# Changing an antibody Fv against a Comamonas LexA family protein

The surface this antibody covers is made of helices, loops and a short stretch of strand, and it mixes aromatic side chains with charged ones. It belongs to a LexA family protein from an unclassified Comamonas, and the sequence may represent just one domain. Every structure and binding outcome here is a computer prediction, not a measurement.

Target: MTAPTARQLEVMGFMRTFLIENDEMPPMWAVAKHFSFRSENAAQCHVDALKRRGYLEANATGEVKFLRGRVPATARKRGCDE

Starting Fv: VH: EVQLQESGPSLVKPSQTLSLTCSVTGDSKKRPYWSWIRKFPGNKLEYMGYISSNGIADYHPSLKSRISITRDTSKNQHYLQLSSVTTEDTATYYCANISLSYWGEGTLVTVSA VL: DIVLTQSPATLSVTPGDSVSLSCRASQSVGNYLHWYQQKSHESPRLLIKYASQRLSGIPSRFSGSGSGTDFTLSINSVETEDFGMYFCQQGQTSNYTFGGGTKLEIK

In silico complex, binder last:
């Protein structure tokens, strides 16, 4: 299992905080705006990486949620193009 | 349960500034994103913009030159100002959260001479 | 702006009929398509989020389907409390847009 990048840890932290504050996961445009990414696709890349690494899962309609109990061990040095 | 309530004048003259307040109660969370939406006669809905948790707003491009959304965190309120109004700004104005799952009751604002 | 075209503009039905309301997007919105009901003198009420996820408290006769550009709201066996306006809304971009609405009215 590969650890998230440092940027992906930041994305996960924002998503967790947003969920606590709003009772829902942030839309991808909100992630992109928070981190000043070029596009929603750049934000989606980080979310997809977190899904592949087992920190997030998607339901049948594509809504993502946190997998309980998952804690990153260390951050990776490379990630998505922002 | 989160509740939102719009307030402000129901009649505004052309060229004046429309000013509305959204009061939020029952929100035990930190200050999330808040939105303004309007519904024109004829059932056309328009998303006007939002203010984020850090106080930064973003607006519909067609309104950008005359809209301002602000907040007062100590009062749990956020505000809409729309300058240089015309009769075409007559609409029911709603505040809502970012996902539009919680809506205020709406307030009709008529712009008339 | 992403344009949402709803059809038909008006549906006249008798209670007990089953209906389908169409929403077509001018470009893909993935599954970021949401459905609202608005009855006379009320605020919009979110029924379906993310194309197919019915909110808690929404009757099971409401269902949503579709992805990308073509979406459908279905009401199986319309009840008298269902009459009113129905809007679709895309949340793919921060500039949310709404369809023009479908009025569901009694025949």
């Amino acid at each position: 299992m590969t650890a998230p990048t440092a940027r992906q840890l930041e994305v996960m932290g924002f998503m967790r905080t947003f969920l606590i504050e709003n009772d829902e996961m942030p839309p991808m445009w909100a992630v992109a705006k928070h981190f000043s990414f070029r596009s929603e696709n750049a934000a989606q890349c980080h979310v997809d990486a977190l899904k592949r690494r087992g920190y997030l899962e998607a339901n049948a309609t594509g809504e993502v949620k946190f997998l309980r109990g998952r804690v990153p061990a260390t951050a990776r040095k490379r990630g998505c193009d922002e | 349960e989160v509740q939102l309530q719009e307030s402000g004048p129901s009649l505004v003259k052309p060229s004046q500034t429309l000013s509305l307040t959204c009061s939020v109660t029952g929100d035990s969370k930190k200050r999330p994103y808040w939105s303004w939406i309007r519904k024109f006669p004829g059932n056309k809905l328009e998303y006007m913009g939002y203010i984020s948790s850090n106080g930064i707003a973003d607006y519909h491009p067609s309104l950008k030159s005359r809209i301002s959304i602000t907040r007062d965190t100590s009062k749990n309120q956020h505000y809409l100002q729309l300058s240089s109004v015309t009769t075409e700004d007559t609409a029911t104005y709603y505040c809502a959260n970012i996902s539009l799952s919680y809506w205020g009751e709406g307030t009709l604002v008529t712009v008339s001479a | 702006d992403i344009v949402l075209t709803q059809s038909p503009a008006t549906l006249s039905v008798t209670p007990g009929d089953s209906v389908s309301l169409s929403c077509r997007a001018s470009q893909s919105v993935g599954n970021y398509l949401h459905w609202y009901q608005q009855k006379s003198h009320e605020s919009p009420r979110l029924l379906i989020k993310y194309a197919s996820q019915r909110l808690s408290g929404i009757p099971s006769r409401f269902s949503g389907s579709g992805s990308g550009t073509d979406f459908t709201l279905s009401i199986n066996s319309v009840e008298t409390e269902d009459f009113g306006m129905y809007f679709c809304q895309q949340g793919q971009t921060s500039n949310y847009t709404f369809g023009g609405g479908t009025k569901l009215e009694i025949k």

Binder residues carry H: for the heavy chain or L: for the light chain, while target residues have no prefix. Numbering is sequential along each chain and follows no antibody scheme.

At the start, H:Tyr50, H:Ile98, L:Ser94 and L:Tyr96 surround Trp29, and H:Tyr33 and H:Ile98 rest against Phe18. H:Lys29 forms a salt bridge with Asp23, as does H:Asp58 with Lys33, and H:Ser99 hydrogen-bonds to Glu24. Each mutant is built on and compared with the reference, the best design so far.

## L:Tyr50Phe/L:Ser52Lys

Neither of these CDR-L2 residues keeps a steady hold on the target. What happens when one loses a hydroxyl and the other gains a positive charge?

Predicted binding is reduced, and the starting design remains the reference. The mutant cannot be placed reliably on the target, so contacts offer no explanation.

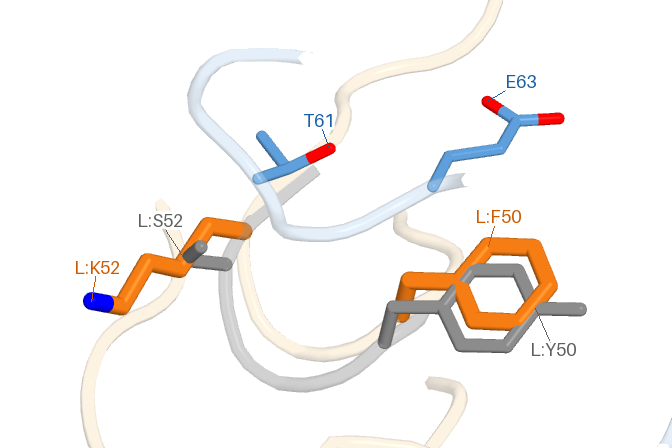
L:Tyr50Phe/L:Ser52Lys is shown with Thr61 and Glu63, with old side chains in gray, new ones in orange and target residues in blue. Only one of the repeated predictions is pictured each time, with dashes for its possible hydrogen bonds; a bond that most other predictions lack is treated as absent in the text.

## H:Ser28Pro

H:Ser28, in CDR-H1, has no lasting target contact. How does proline fare here?

The mutant scores below the reference and is dropped. Its binding position is uncertain. Proline restricts the backbone and may disturb neighboring H:Lys29, though that is conjecture.

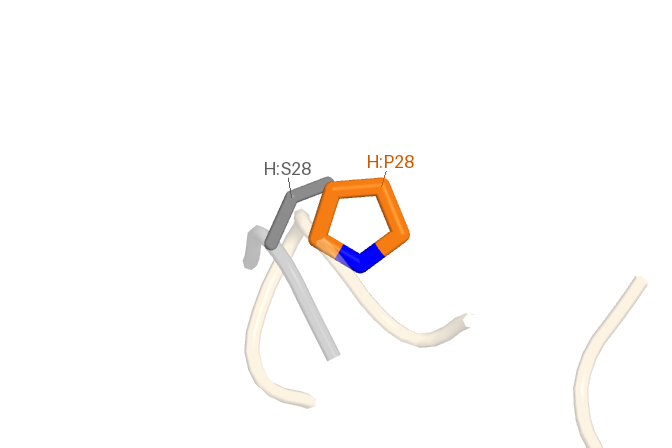
H:Ser28Pro is shown with no target residue close enough to draw.

## H:Tyr50Met/H:Ile98Leu

H:Tyr50 in CDR-H2 lies against Trp29, and H:Ile98 in CDR-H3 touches both Trp29 and Phe18. What do other hydrophobic side chains do in their place?

Predicted affinity decreases, so both original residues stay. No dependable binding arrangement emerges. The target's rings may need a particular shape as well as hydrophobicity, but either change could be responsible.

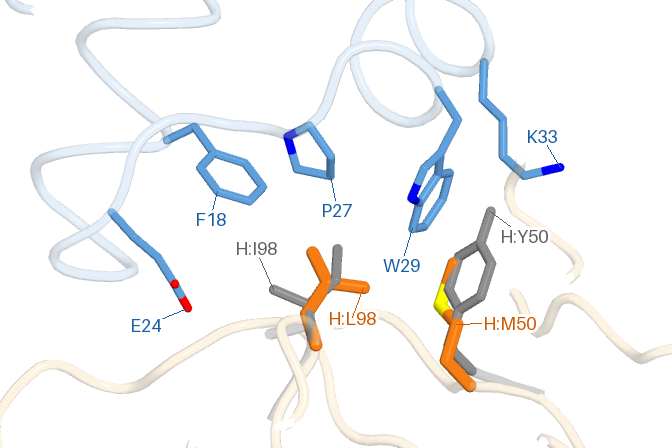
H:Tyr50Met/H:Ile98Leu is shown with Phe18, Glu24, Pro27, Trp29 and Lys33.

## H:Pro32Ala/H:Asn54Glu/L:Gln53Thr/L:Gly91Ser

H:Pro32 rests on Asn22 and L:Gln53 on Thr61, while L:Gly91 grazes Trp29 and H:Asn54 has no regular partner. What follows from changing them together?

The modelled interface improves greatly, and this mutant becomes the reference. L:Thr53 stays against Thr61 and adds a hydrogen bond to it. H:Ala32 keeps the Asn22 contact, while H:Glu54 only brushes His34 and L:Ser91 only brushes Trp29. Unchanged residues also gain salt bridges: H:Arg31 with Glu21, and framework residue L:Lys49 with Glu63. Better pairing with these acids plausibly helps, though no single change can take the credit.

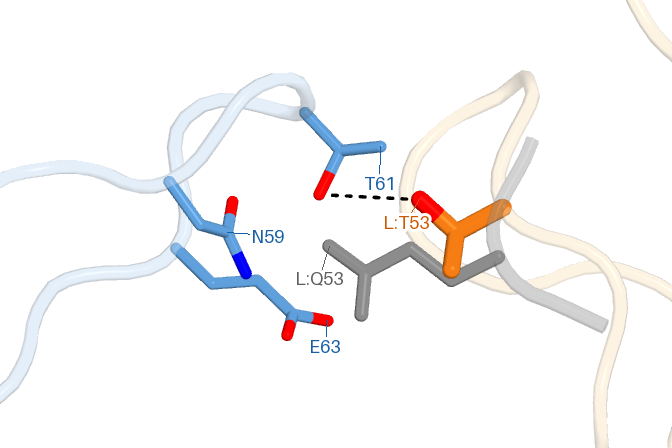
L:Gln53Thr is shown with Asn59, Thr61 and Glu63.

## H:Arg31Val/H:Tyr50Arg/H:Glu54Leu/L:Thr93Phe

H:Arg31 pairs with Glu21 and H:Tyr50 contacts Trp29. H:Glu54 lightly touches His34, and L:Thr93 skims Trp29 and Glu40. How does this reshuffling of charge and bulk turn out?

Predicted affinity decreases sharply, and the mutant is set aside. The model finds no convincing placement. Valine cannot make the Glu21 salt bridge, and arginine would put a positive charge near Lys33, but these are only candidate causes.

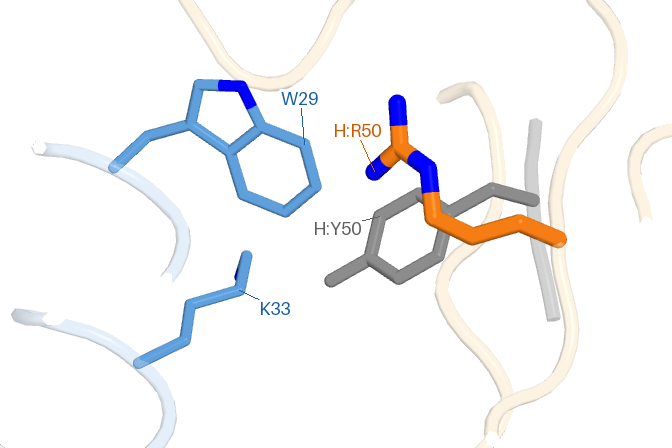
H:Tyr50Arg is shown with Trp29 and Lys33.

## H:Trp34Arg/L:Tyr32Asn

H:Trp34 in CDR-H1 makes no steady target contact, and L:Tyr32 in CDR-L1 just reaches Met28 and Gln44. What comes of replacing both rings with polar side chains?

Predicted binding is improved, and both changes carry forward. Neither new residue holds the target, and H:Lys29 loses a contact with Ile20, so the contacts do not explain the gain.

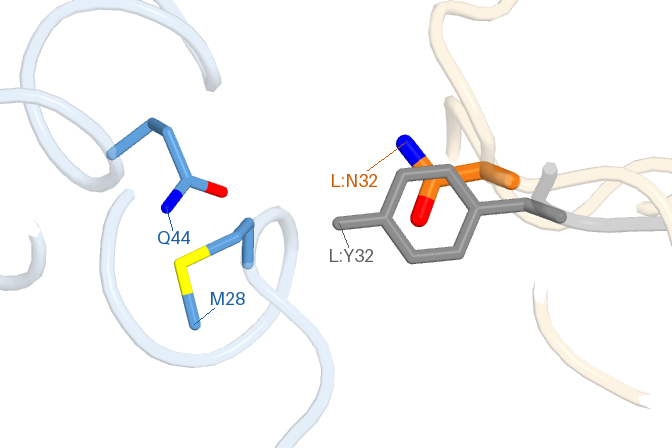
L:Tyr32Asn is shown with Met28 and Gln44.

## H:Ser53Asp/L:Ser91Thr/L:Thr93Asn/L:Tyr96Phe

H:Ser53 hydrogen-bonds to Glu21. In CDR-L3, L:Tyr96 both leans on and hydrogen-bonds to Trp29, L:Ser91 grazes that ring, and L:Thr93 grazes it and Glu40. What is the effect of these chemically modest changes?

The mutant scores far below the reference and is discarded. The Fv docks differently, with L:Thr91 and L:Phe96 against Ile20, L:Asn93 brushing Arg16, and H:Asp53 near the like-charged Glu63. An acid facing Glu21 and a missing hydroxyl at Trp29 could each undermine the former arrangement.

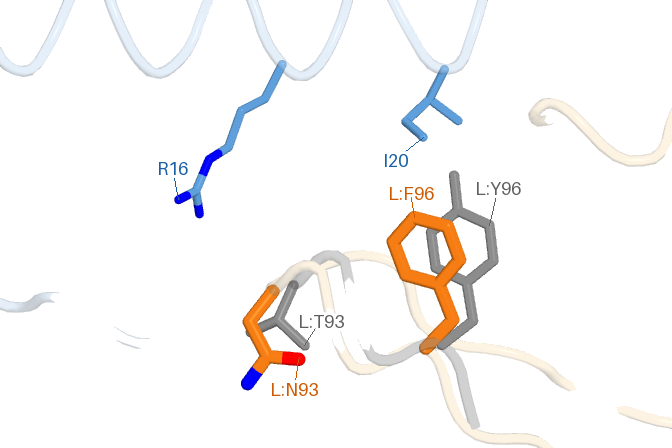
L:Thr93Asn/L:Tyr96Phe is shown with Arg16 and Ile20, the old binder laid onto the new pose.

## L:Gln92Lys

L:Gln92, in CDR-L3, has only glancing contact with Trp29 and Glu40. What does lysine do there?

Predicted affinity increases, making this the new reference. L:Lys92 hydrogen-bonds to Asn41. Its long side chain probably turns a marginal contact into a useful one, and its charge may suit nearby Glu40, although no salt bridge appears.

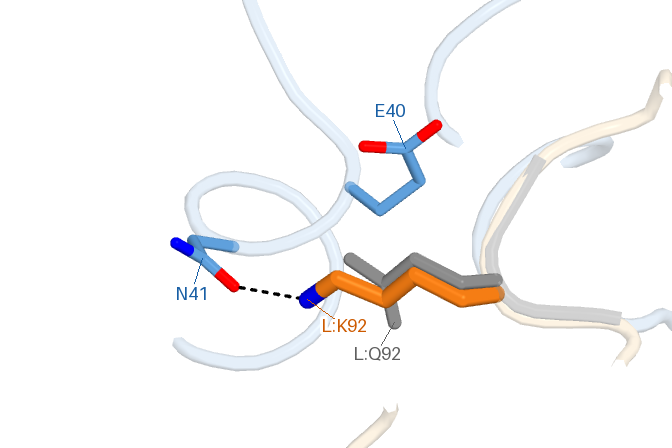
L:Gln92Lys is shown with Glu40 and Asn41.

## L:Ser52Phe

L:Ser52 has no consistent partner on the target. Does a large ring make a difference?

Predicted binding is essentially unchanged, and serine stays. The phenylalanine finds no partner either, suggesting that this side chain lies outside the working interface.

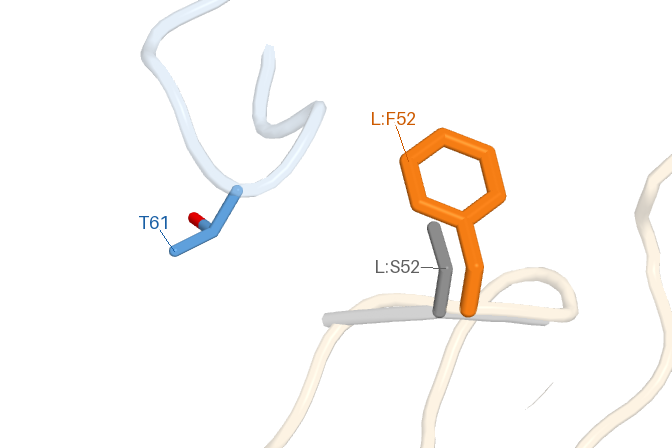
L:Ser52Phe is shown with Thr61.

## L:Tyr96Phe

L:Tyr96 offers Trp29 both a ring and a hydrogen bond. What happens when only its hydroxyl is removed?

The modelled interface deteriorates, so tyrosine is retained. Phenylalanine still lies against Trp29 but cannot form the hydrogen bond. H:Ile98 also loses Phe18, and H:Asp27 comes close to the like-charged Asp23. The hydroxyl therefore seems to help seat the whole Fv.

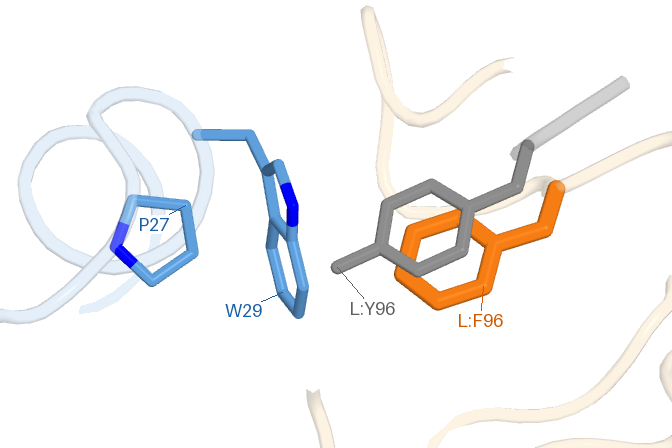
L:Tyr96Phe is shown with Pro27 and Trp29.

## H:Asp58Leu/H:Asn97Phe

H:Asp58 in CDR-H2 forms a salt bridge with Lys33, and H:Asn97 in CDR-H3 hydrogen-bonds to Glu24. How do hydrophobic replacements compare?

They score below the reference and are not kept. H:Leu58 touches Lys33 without balancing its charge, and H:Phe97 has no steady contact. H:Ile98 loses Phe18, and L:Tyr96 loses its hydrogen bond to Trp29. The charged target residues probably prefer polar partners, though the two changes cannot be weighed separately.

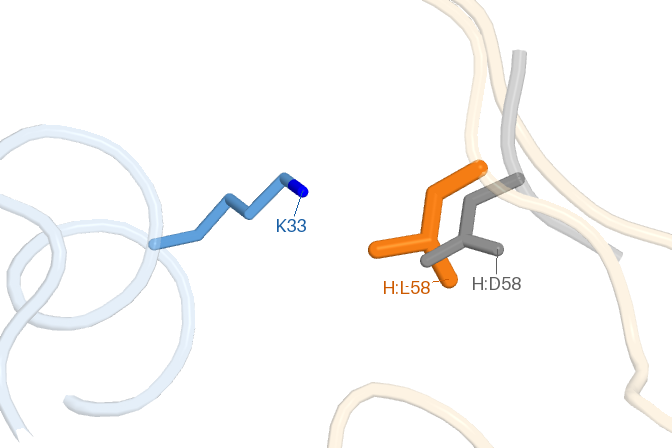
H:Asp58Leu is shown with Lys33.

## H:Tyr33Leu/H:Asn97Arg

H:Tyr33 rests against Phe18 and hydrogen-bonds through its backbone to Asn22, while H:Asn97 bonds to Glu24. What do leucine and arginine bring?

Predicted binding is reduced, and the reference stands. H:Leu33 keeps both contacts, but H:Arg97 bonds to the backbone of Asn22 instead of Glu24. H:Ser53 loses its bond to Glu21, H:Ile98 its contact with Phe18, and L:Thr53 its bond to the Thr61 backbone. Both replacements of H:Asn97 have now given up Glu24, hinting that asparagine's size and polarity fit here, although neither came alone.

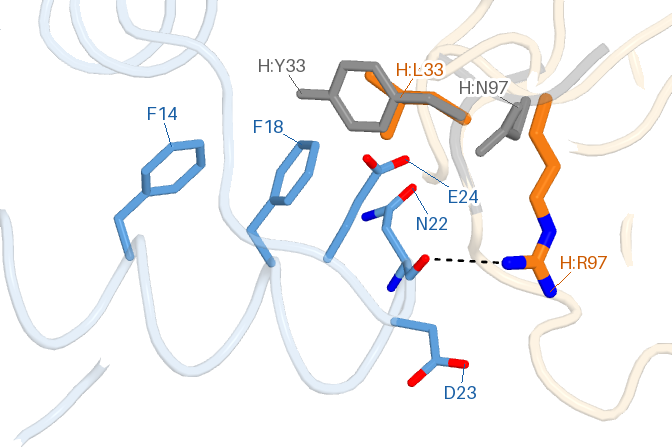
H:Tyr33Leu/H:Asn97Arg is shown with Phe14, Phe18, Asn22, Asp23 and Glu24.

## L:Thr93Trp/L:Tyr96Gln

L:Thr93 skims Trp29 and Glu40, whereas L:Tyr96 lies against Trp29 and hydrogen-bonds to it. What results when CDR-L3 gains a ring at one position and loses one at the other?

Predicted affinity decreases, and neither change is adopted. L:Trp93 settles against Arg38 and Ser39, and H:Ile98 gains Pro27, but L:Gln96 hardly reaches Trp29. L:Thr53 loses its bond to the Thr61 backbone, and H:Asp27 again approaches Asp23. The new packing apparently cannot make up for the tyrosine.

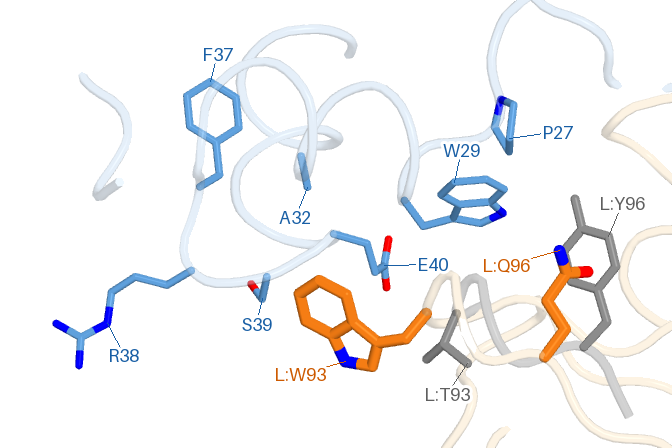
L:Thr93Trp/L:Tyr96Gln is shown with Pro27, Trp29, Arg38, Ser39 and Glu40.

## L:Tyr50Val

In the current reference, L:Tyr50 makes faint contact with Pro27. How does a smaller, branched residue perform?

The mutant scores about level with the reference, which is kept. Valine has no steady target contact, so the ring's touch on Pro27 probably contributes little.

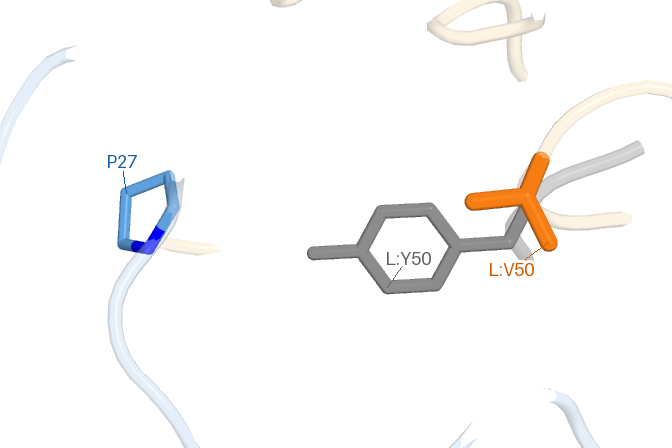
L:Tyr50Val is shown with Pro27.

## L:Ser52Pro

L:Ser52 has no steady contact itself but adjoins L:Thr53, which engages Thr61. What does stiffening the backbone here do?

Predicted binding is about the same, and serine remains. Proline makes no lasting contact, and L:Thr53 loses its hydrogen bond to the Thr61 backbone. That bond alone thus appears dispensable.

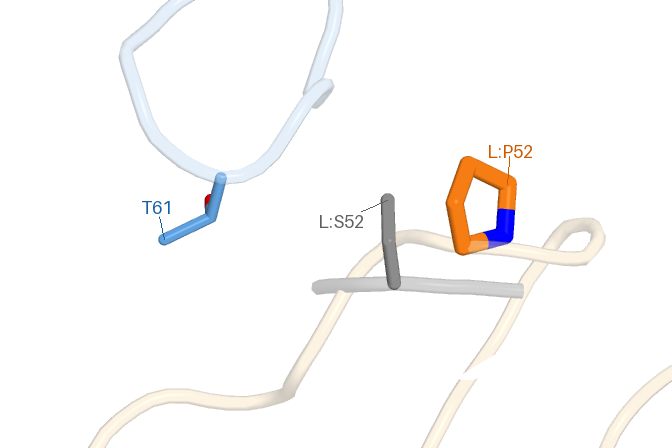
L:Ser52Pro is shown with Thr61.

## H:Tyr33Pro/L:Lys49Ser

H:Tyr33 contacts Phe18 with its ring and Asn22 with its backbone, and L:Lys49 pairs with Glu63. What follows when both are made smaller?

The modelled interface deteriorates markedly, leaving the reference in place. H:Pro33 touches Asn22 but has no backbone NH to donate, and it loses Phe18. L:Ser49 merely grazes Thr61, giving up the salt bridge. H:Ala32 loses Asn22, H:Ile98 loses Phe18, and H:Asp27 nears Asp23. Weakening both chains' hold at once probably accounts for the large drop.

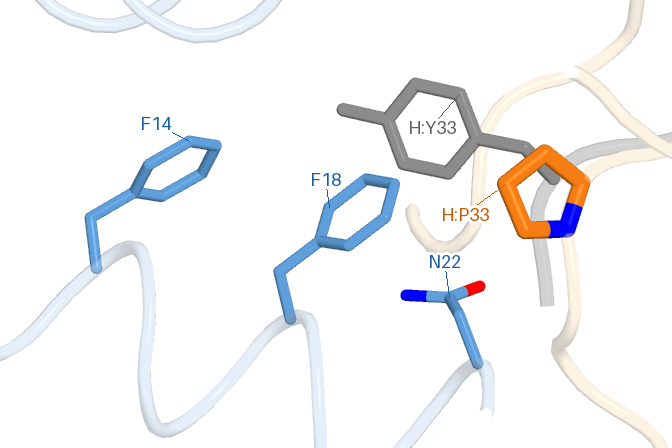
H:Tyr33Pro is shown with Phe14, Phe18 and Asn22.

## The resulting design and what the target favors

The best design is the reference established by L:Gln92Lys. It also carries H:Pro32Ala/H:Trp34Arg/H:Asn54Glu and L:Tyr32Asn/L:Gln53Thr/L:Gly91Ser. Its predicted binding is far better than that of the starting Fv, and the modelled interface is moderately confident.

Final Fv: VH: EVQLQESGPSLVKPSQTLSLTCSVTGDSKKRAYRSWIRKFPGNKLEYMGYISSEGIADYHPSLKSRISITRDTSKNQHYLQLSSVTTEDTATYYCANISLSYWGEGTLVTVSA VL: DIVLTQSPATLSVTPGDSVSLSCRASQSVGNNLHWYQQKSHESPRLLIKYASTRLSGIPSRFSGSGSGTDFTLSINSVETEDFGMYFCQQSKTSNYTFGGGTKLEIK

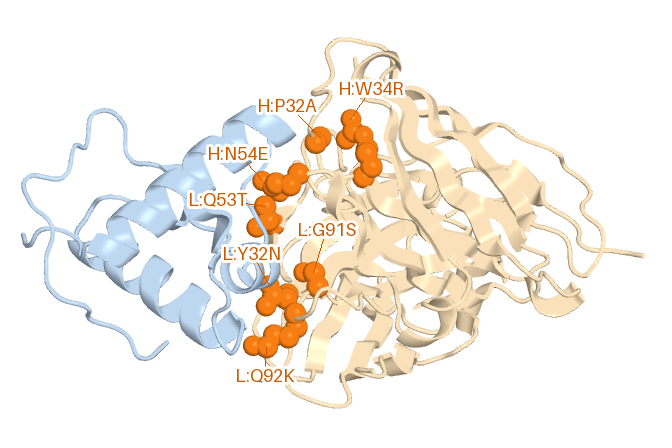
The whole final complex shows the target in pale blue and the binder in pale orange, with side chains that differ from the start as orange spheres.

The predictions favor an aromatic and hydrophobic center. Trp29 is held by H:Tyr50, H:Ile98, L:Ser94 and L:Tyr96, and Phe18 by H:Tyr33 and H:Ile98. The evidence is clearest for L:Tyr96, where a ring without the hydroxyl falls short.

Around that center, they favor complementary charges: H:Lys29 for Asp23, H:Arg31 for Glu21, L:Lys49 for Glu63 and H:Asp58 for Lys33. Small polar side chains supply hydrogen bonds, with H:Ser53 meeting Glu21 and both H:Asn97 and H:Ser99 meeting Glu24, while the H:Tyr33 backbone bonds to Asn22. Lysine at L:92, which reaches Asn41, is the one gain traced to a single change. L:50 and L:52 tolerate the single changes tried but gain nothing from them.

The predictions disfavor proline at H:28 and the loss of L:Tyr96. On the weaker evidence of combined changes, they also disfavor proline at H:33, an acid facing Glu21, reshaping the side chains around Trp29, and trading salt-bridge or hydrogen-bond partners for hydrophobic residues.